Fitting a minibinder to an archaeal Sjogrens syndrome scleroderma autoantigen 1

A surface that mixes greasy side chains with charges, and helices with loops, poses an awkward problem: a binder must cover the nonpolar parts without leaving polar groups buried and unpaired. This site on Sjogrens syndrome scleroderma autoantigen 1, from a Hadesarchaea archaeon, offered just that mixture.

The target sequence, possibly one domain of the protein: MKDIKEEQVSKIARFLLAGGKMLGVHCGKCGSPLFEREGKIVCPICGELEVGGEVRTRGSERVMEVLERKLAELAEELERESDREKIVEILEKMKGLLETLERISR

The starting 79-residue minibinder: SKRDMRRLERNLVRFMRILRNRFRERVKYYDNPFEAAEEAYYETARQVLRESGIKSPFLRRILMEKMFLLYIGFLGLIN

Predicted complex (target, then binder):
């Protein structure tokens, strides 16, 4: 198991907040989650990936399991919810998870 | 606002630091490292949310959503 450095995780957190859309694939060089930003795919650690750059999908199975479990939890919450504003919030969360799931399943 | 964004950044960076540290301490006691990561995530997210001082329901929701996304990204690092 690779040593995950504190600096690396800090960079990832900052990149997510800066508006990067996290993808379900990881950088082939360092394993960081990849982000889409302004039409480009970027690793917060290694920088912008070239067209056809190396990516990893090996983390996808566990990520898929976690996403599917969270989606099931939101579906149960949706069944119990009657407040329109909360229903919209749940649906938006489910939409985001489904988009992430689609990217990972490729 | 810029003040709100700095609060979120501080807490998200803190979340990832604590998550990493908890995972490293626990992973050797689990056969499945993803169980260690999941336990570390719940404990860290609750701690960070509680200690953030953020009272706005809107900002608390954003913090929770971002912490979950970072946890998902973290799972790829430990695979």

All structures and outcomes here were computed, and binding was never measured. At each step, a script made substitutions in the current lead, the best binder so far, and only a superior variant replaced it.

1. The substitution p.Glu9Trp removed a helix 1 glutamate that touched target Leu17 and formed a salt bridge with Arg14. The variant was inferior by the score. It could not be placed confidently on the target, so the lost charge pair was only a possible cause.

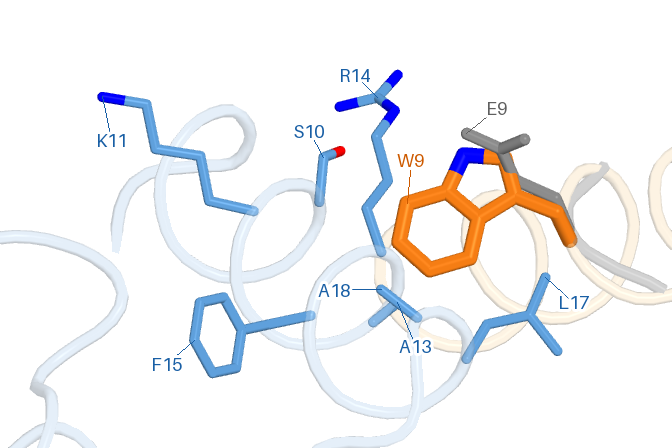
The p.Glu9Trp variant laid onto the earlier pose, with the old side chain gray, the new one orange, and target residues including Arg14 and Leu17 blue. Only one of the repeated predictions is pictured each time, with dashes for its possible hydrogen bonds; the discussion ignores those that don't recur across predictions.

2. In helix 2, p.Glu38Lys reversed a charge that had paired with target Arg62 and Arg69. By the score the two designs were comparable, and the lead stayed. The lysine found no lasting partner and the binder shifted, suggesting that those bridges were dispensable.

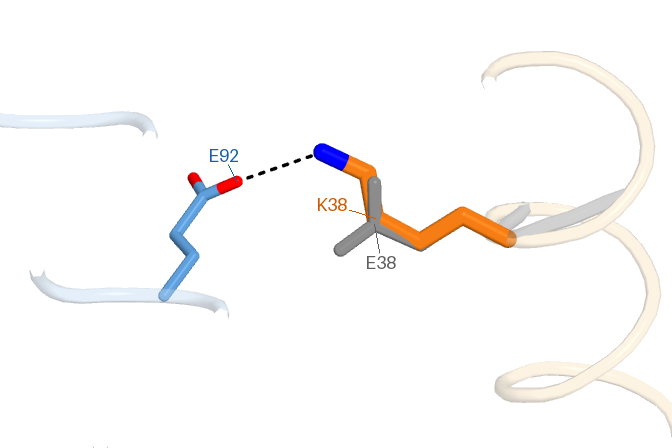
The p.Glu38Lys site and target Glu92, with the old binder laid onto the new pose.

3. In helix 3, p.Leu75Phe enlarged a side chain resting on target Val63 and Val66. Far superior by the score, this became the current lead. The ring kept both valines and added target Arg62, while binder Glu9 gained a hydrogen bond to target Ser10. The benefit may have come partly from adjustments across the interface.

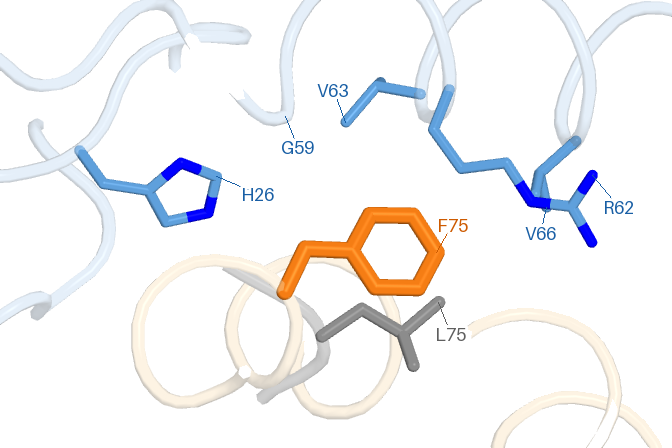
The p.Leu75Phe site with target Arg62, Val63 and Val66.

4. Nearby, p.Ile72Met replaced a residue that lay against target Met22, Val63 and Leu67 and made a backbone hydrogen bond with His26. The result was far inferior by the score. Methionine held no consistent contact and the binder moved, so isoleucine's compact, branched shape probably helped seat helix 3.

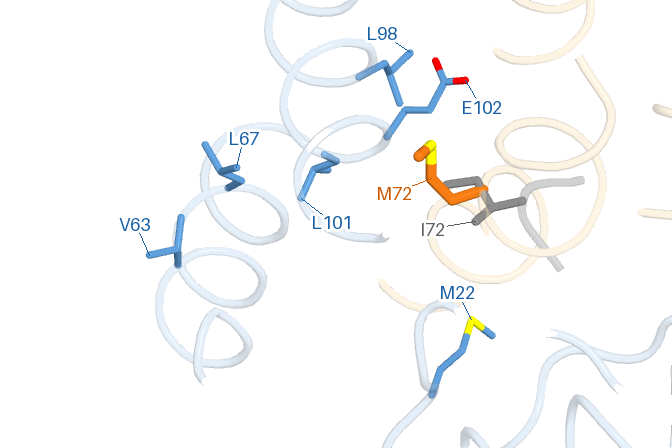
The p.Ile72Met site with target Met22, Val63 and Leu67.

5. This step combined p.Arg20Gln, p.Glu35Asp and p.Gly73Trp, one in each helix. The arginine had touched target Met1 and hydrogen-bonded to the Ile4 backbone, the glutamate had no regular partner, and the glycine grazed target His26, Gly31 and Pro33. The trio was superior by the score and was carried forward. Glutamine kept the backbone bond, while aspartate stayed unengaged. Tryptophan nestled against target Ile4, Ile12, His26, Ser32 and Pro33 and hydrogen-bonded to the Gly31 backbone. Filling that space plausibly helped, though no substitution was tested alone.

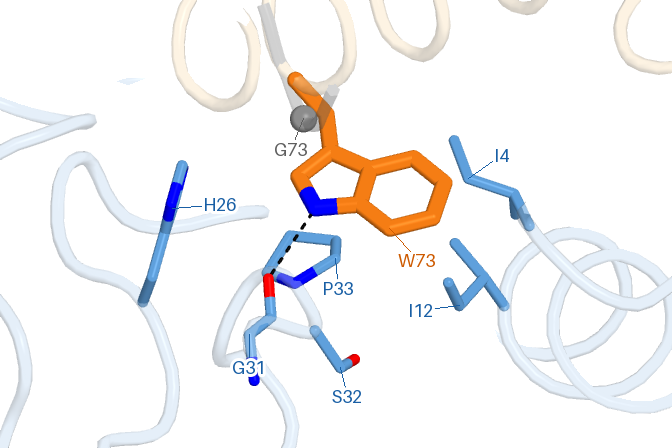
The p.Gly73Trp site with target Ile4, Ile12, His26, Gly31, Ser32 and Pro33.

6. Next came p.Glu9Arg, p.Met16Leu and p.Glu65Asn. The old residues had, respectively, bonded with target Ser10 and Arg14, leaned on Val9, and brushed Arg103. By the score, the combination was far inferior. Binder positions 16 and 65 kept their contacts, but the new arginine sat near target Arg14, making charge repulsion a likely contributor.

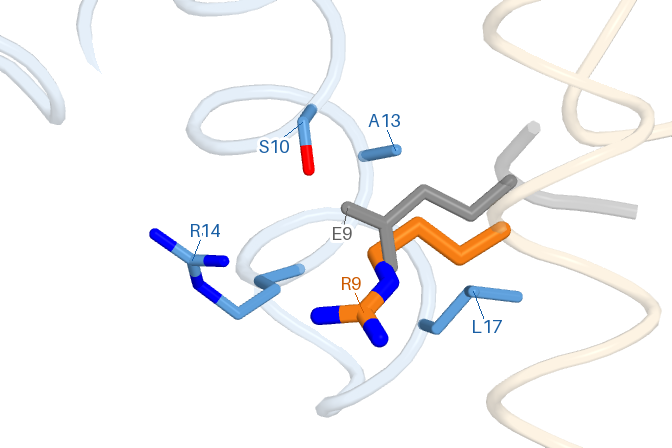
The p.Glu9Arg site with target Ser10 and Arg14.

7. The pair p.Glu25Arg and p.Phe68Gln changed an unengaged helix 1 glutamate and a helix 3 ring lying on target Thr100. It proved superior by the score, and both entered the current lead. Arginine remained unengaged, while glutamine hydrogen-bonded to target Arg103. Binder Asp35 also gained a salt bridge with target Lys70. An amide may have suited the charged surroundings better than a ring, although the two substitutions were not separated.

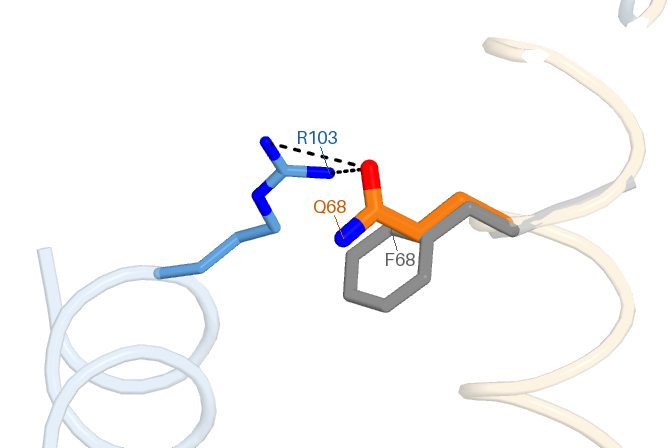
The p.Phe68Gln site and target Arg103, with the old binder laid onto the new pose.

8. With p.Asp35His and p.Leu69Asp, the binder gave up the acid paired with target Lys70 and a helix 3 leucine touching target Leu16 and Met22. The score was essentially level, so neither was kept. Histidine only skimmed Lys70, while the new aspartate retained the leucine's contacts and bridged to target Arg103. One salt bridge may have offset the other.

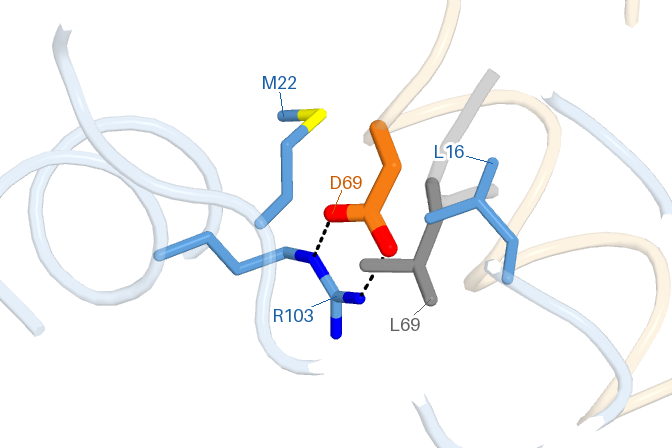
The p.Leu69Asp site with target Leu16, Met22 and Arg103.

9. The substitutions p.Val13Phe, p.Arg24Gly and p.Gly76Ile arrived together. Valine had fitted against target Glu6, Val9 and Ser10, arginine had paired with target Asp3, and glycine had lightly met target His26 and Val63. This design was far inferior by the score. No reliable pose emerged, leaving crowding and a lost salt bridge as conjectures.

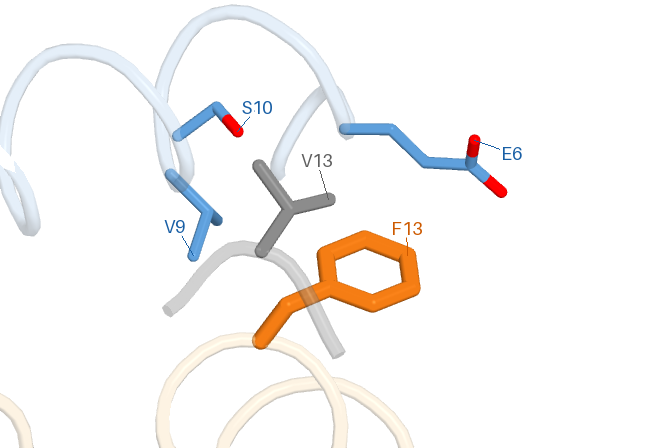
The p.Val13Phe site with target Glu6, Val9 and Ser10.

10. Three conservative substitutions, p.Glu9Asp, p.Leu12Ile and p.Asp35Glu, altered the respective partners of target Ser10 and Arg14, of Ala13 and Leu17, and of Lys70. Together they were far inferior by the score. Isoleucine preserved its contacts, but binder Asp9 hardly reached the target and Glu35 lost its bridge. Side-chain length apparently mattered even with charge conserved.

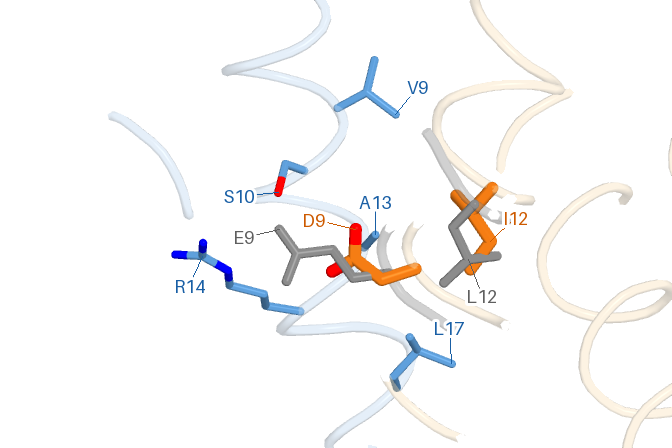
The p.Glu9Asp and p.Leu12Ile sites with target Ser10, Ala13, Arg14 and Leu17.

11. The reversion p.Phe75Leu removed a ring that by now rested on target Leu67. The variant roughly tied with the current lead by the score, and phenylalanine stayed. Leucine touched target Val63 instead, suggesting that either hydrophobic residue could serve in this altered background.

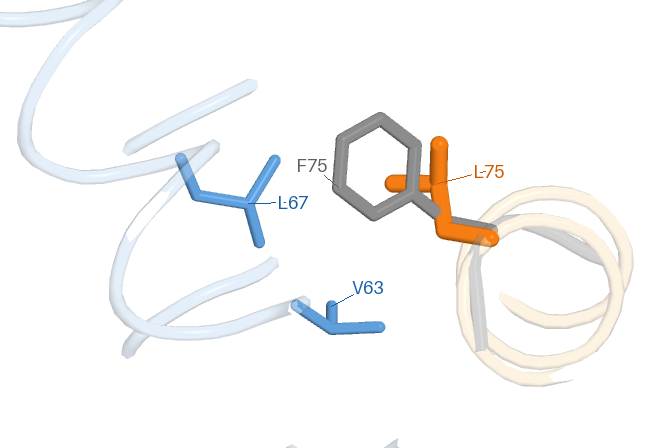
The p.Phe75Leu site with target Val63 and Leu67, the old binder laid onto the new pose.

12. With p.Ile72Tyr, an aromatic ring replaced the side chain then contacting target Met22, Arg103 and Ile104. By the score it was inferior. Tyrosine lay against target Leu67, Leu97 and Thr100, and binder Gln68 lost its hydrogen bond to target Arg103. The ring was perhaps too large for isoleucine's niche.

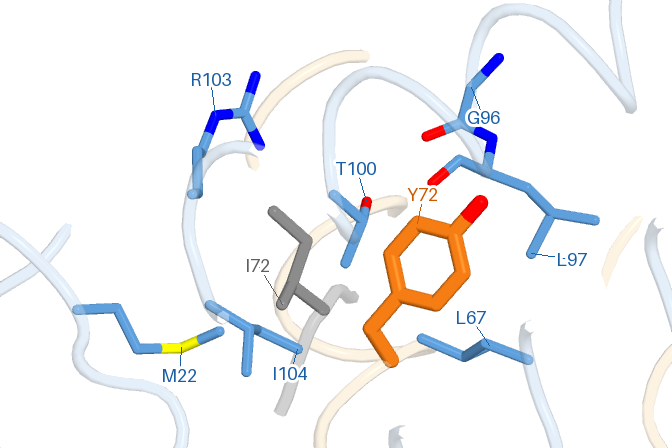
The p.Ile72Tyr site with target Met22, Leu67, Leu97 and Thr100.

13. This step joined p.Gln20Trp, p.Ile72Leu and p.Ile78Trp. Glutamine had bonded to the target's Ile4 backbone, and binder Ile72 had touched target Met22, Arg103 and Ile104. Ile78, in the binder's tail, had made a backbone hydrogen bond with target Arg62. The outcome was far inferior by the score. In a shifted pose, the tryptophans met target Ile4 and Met22 without those hydrogen bonds, and leucine found no stable contact. Any of these losses could have contributed.

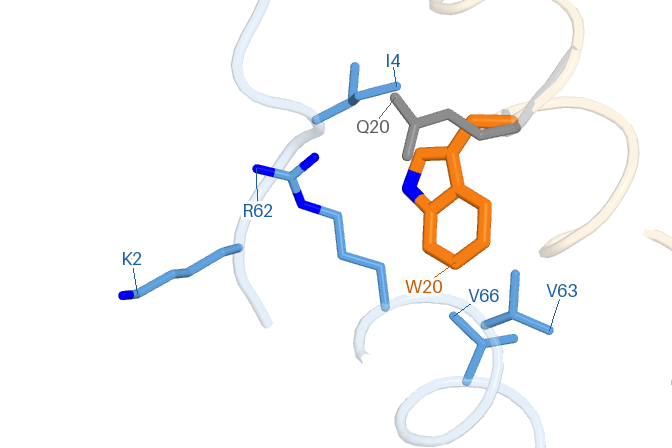
The p.Gln20Trp site with target Lys2, Ile4 and Arg62, the old binder laid onto the new pose.

14. The set p.Met16Gln, p.Ile72Met and p.Phe74Tyr changed the respective partners of target Val9, of Met22, Arg103 and Ile104, and of Met1 and Ile4. The score marked it as far inferior. Glutamine kept target Val9 and tyrosine contacted Met1 and Arg62, but methionine disengaged and the binder moved. As in step 4, losing binder Ile72 was a plausible cause.

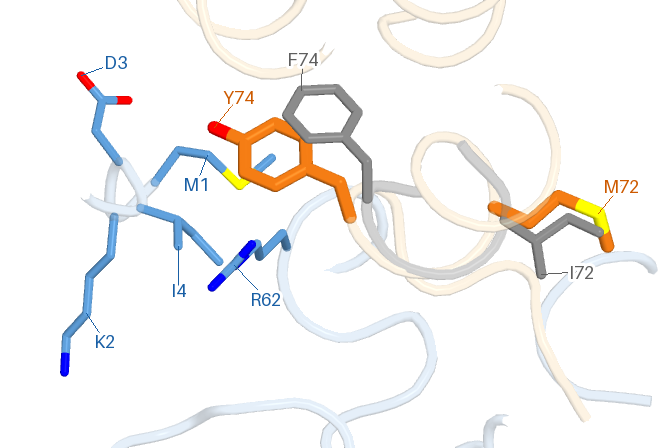
The p.Phe74Tyr and p.Ile72Met sites with target Met1, Ile4 and Arg62, the old binder laid onto the new pose.

15. Then p.Gln20Arg, p.Asn32Ser and p.Phe75Ala replaced the glutamine bonded to target Ile4, a loop asparagine grazing target Glu73, and the ring on target Leu67. The variant was far inferior by the score. Arginine kept the backbone bond, serine had no lasting contact, and alanine scarcely reached target Val63. Lost hydrophobic bulk at binder position 75 seemed the likeliest explanation, though it was not isolated.

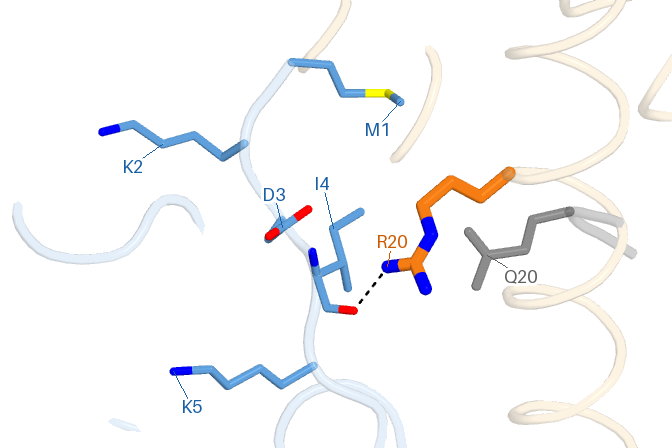
The p.Gln20Arg site with target Met1 and Ile4.

16. The combination p.Glu9Leu, p.Trp73Phe and p.Phe75Leu replaced the acid bonded to target Ser10 and Arg14, the indole lodged among target Ile4, Ile12 and the Gly31 loop, and the ring on target Leu67. By the score, it was far inferior. Binder Leu9 touched target Ala13, Arg14 and Leu17 without polar bonds, Phe73 lost target Gln8, His26 and Gly31, and Leu75 met target Val63. Since p.Phe75Leu alone had been neutral, the other two probably bore the cost.

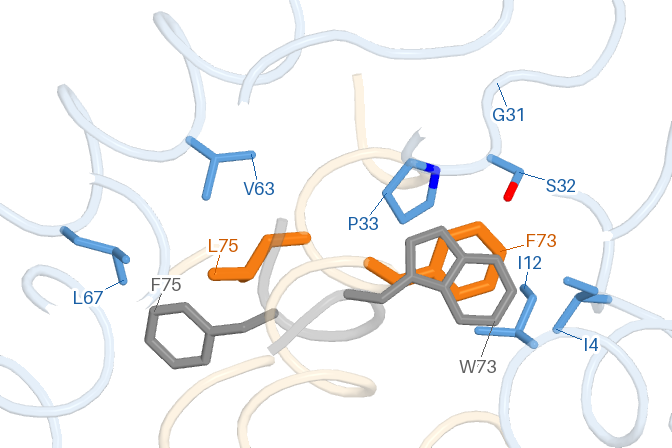
The p.Trp73Phe and p.Phe75Leu sites with target Ile4, Ile12, Gly31, Val63 and Leu67.

The best design overall came from step 7 and carried p.Arg20Gln, p.Glu25Arg, p.Glu35Asp, p.Phe68Gln, p.Gly73Trp and p.Leu75Phe. It was far superior to the start by the score, with a confidently predicted interface.

Its sequence: SKRDMRRLERNLVRFMRILQNRFRRRVKYYDNPFDAAEEAYYETARQVLRESGIKSPFLRRILMEKMQLLYIWFFGLIN

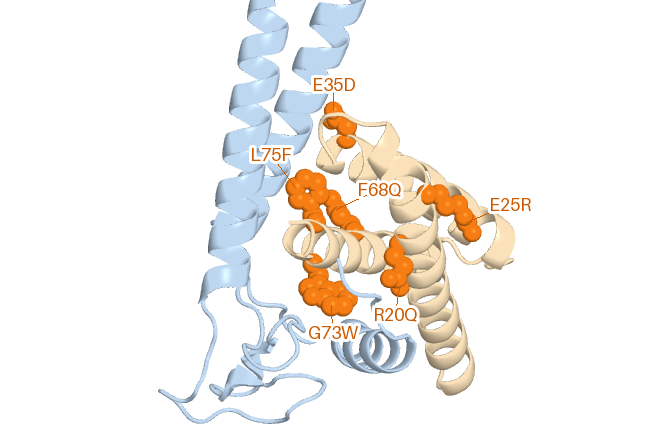
The final complex, with the target pale blue, the binder pale orange, and side chains that differ from the start as orange spheres.

For this target, the predictions favored a hydrophobic anchor on binder helix 3. That meant isoleucine at 72 against target Met22 and Ile104, tryptophan at 73 reaching target Ile4, Ile12 and the Gly31 backbone, and phenylalanine or, in the later background, leucine at 75. Around it they favored polar groups of suitable reach: glutamate at 9 for target Ser10 and Arg14, a hydrogen-bond donor at 20 for the target's Ile4 backbone and, less certainly, aspartate at 35 for target Lys70 and glutamine at 68 for target Arg103. They disfavored methionine or tyrosine at 72 and tryptophan at 9. On the weaker evidence of combined substitutions, they also argued against shortening, neutralizing or reversing the acid at 9, placing leucine at 72, or shrinking 73 to phenylalanine or 75 to alanine.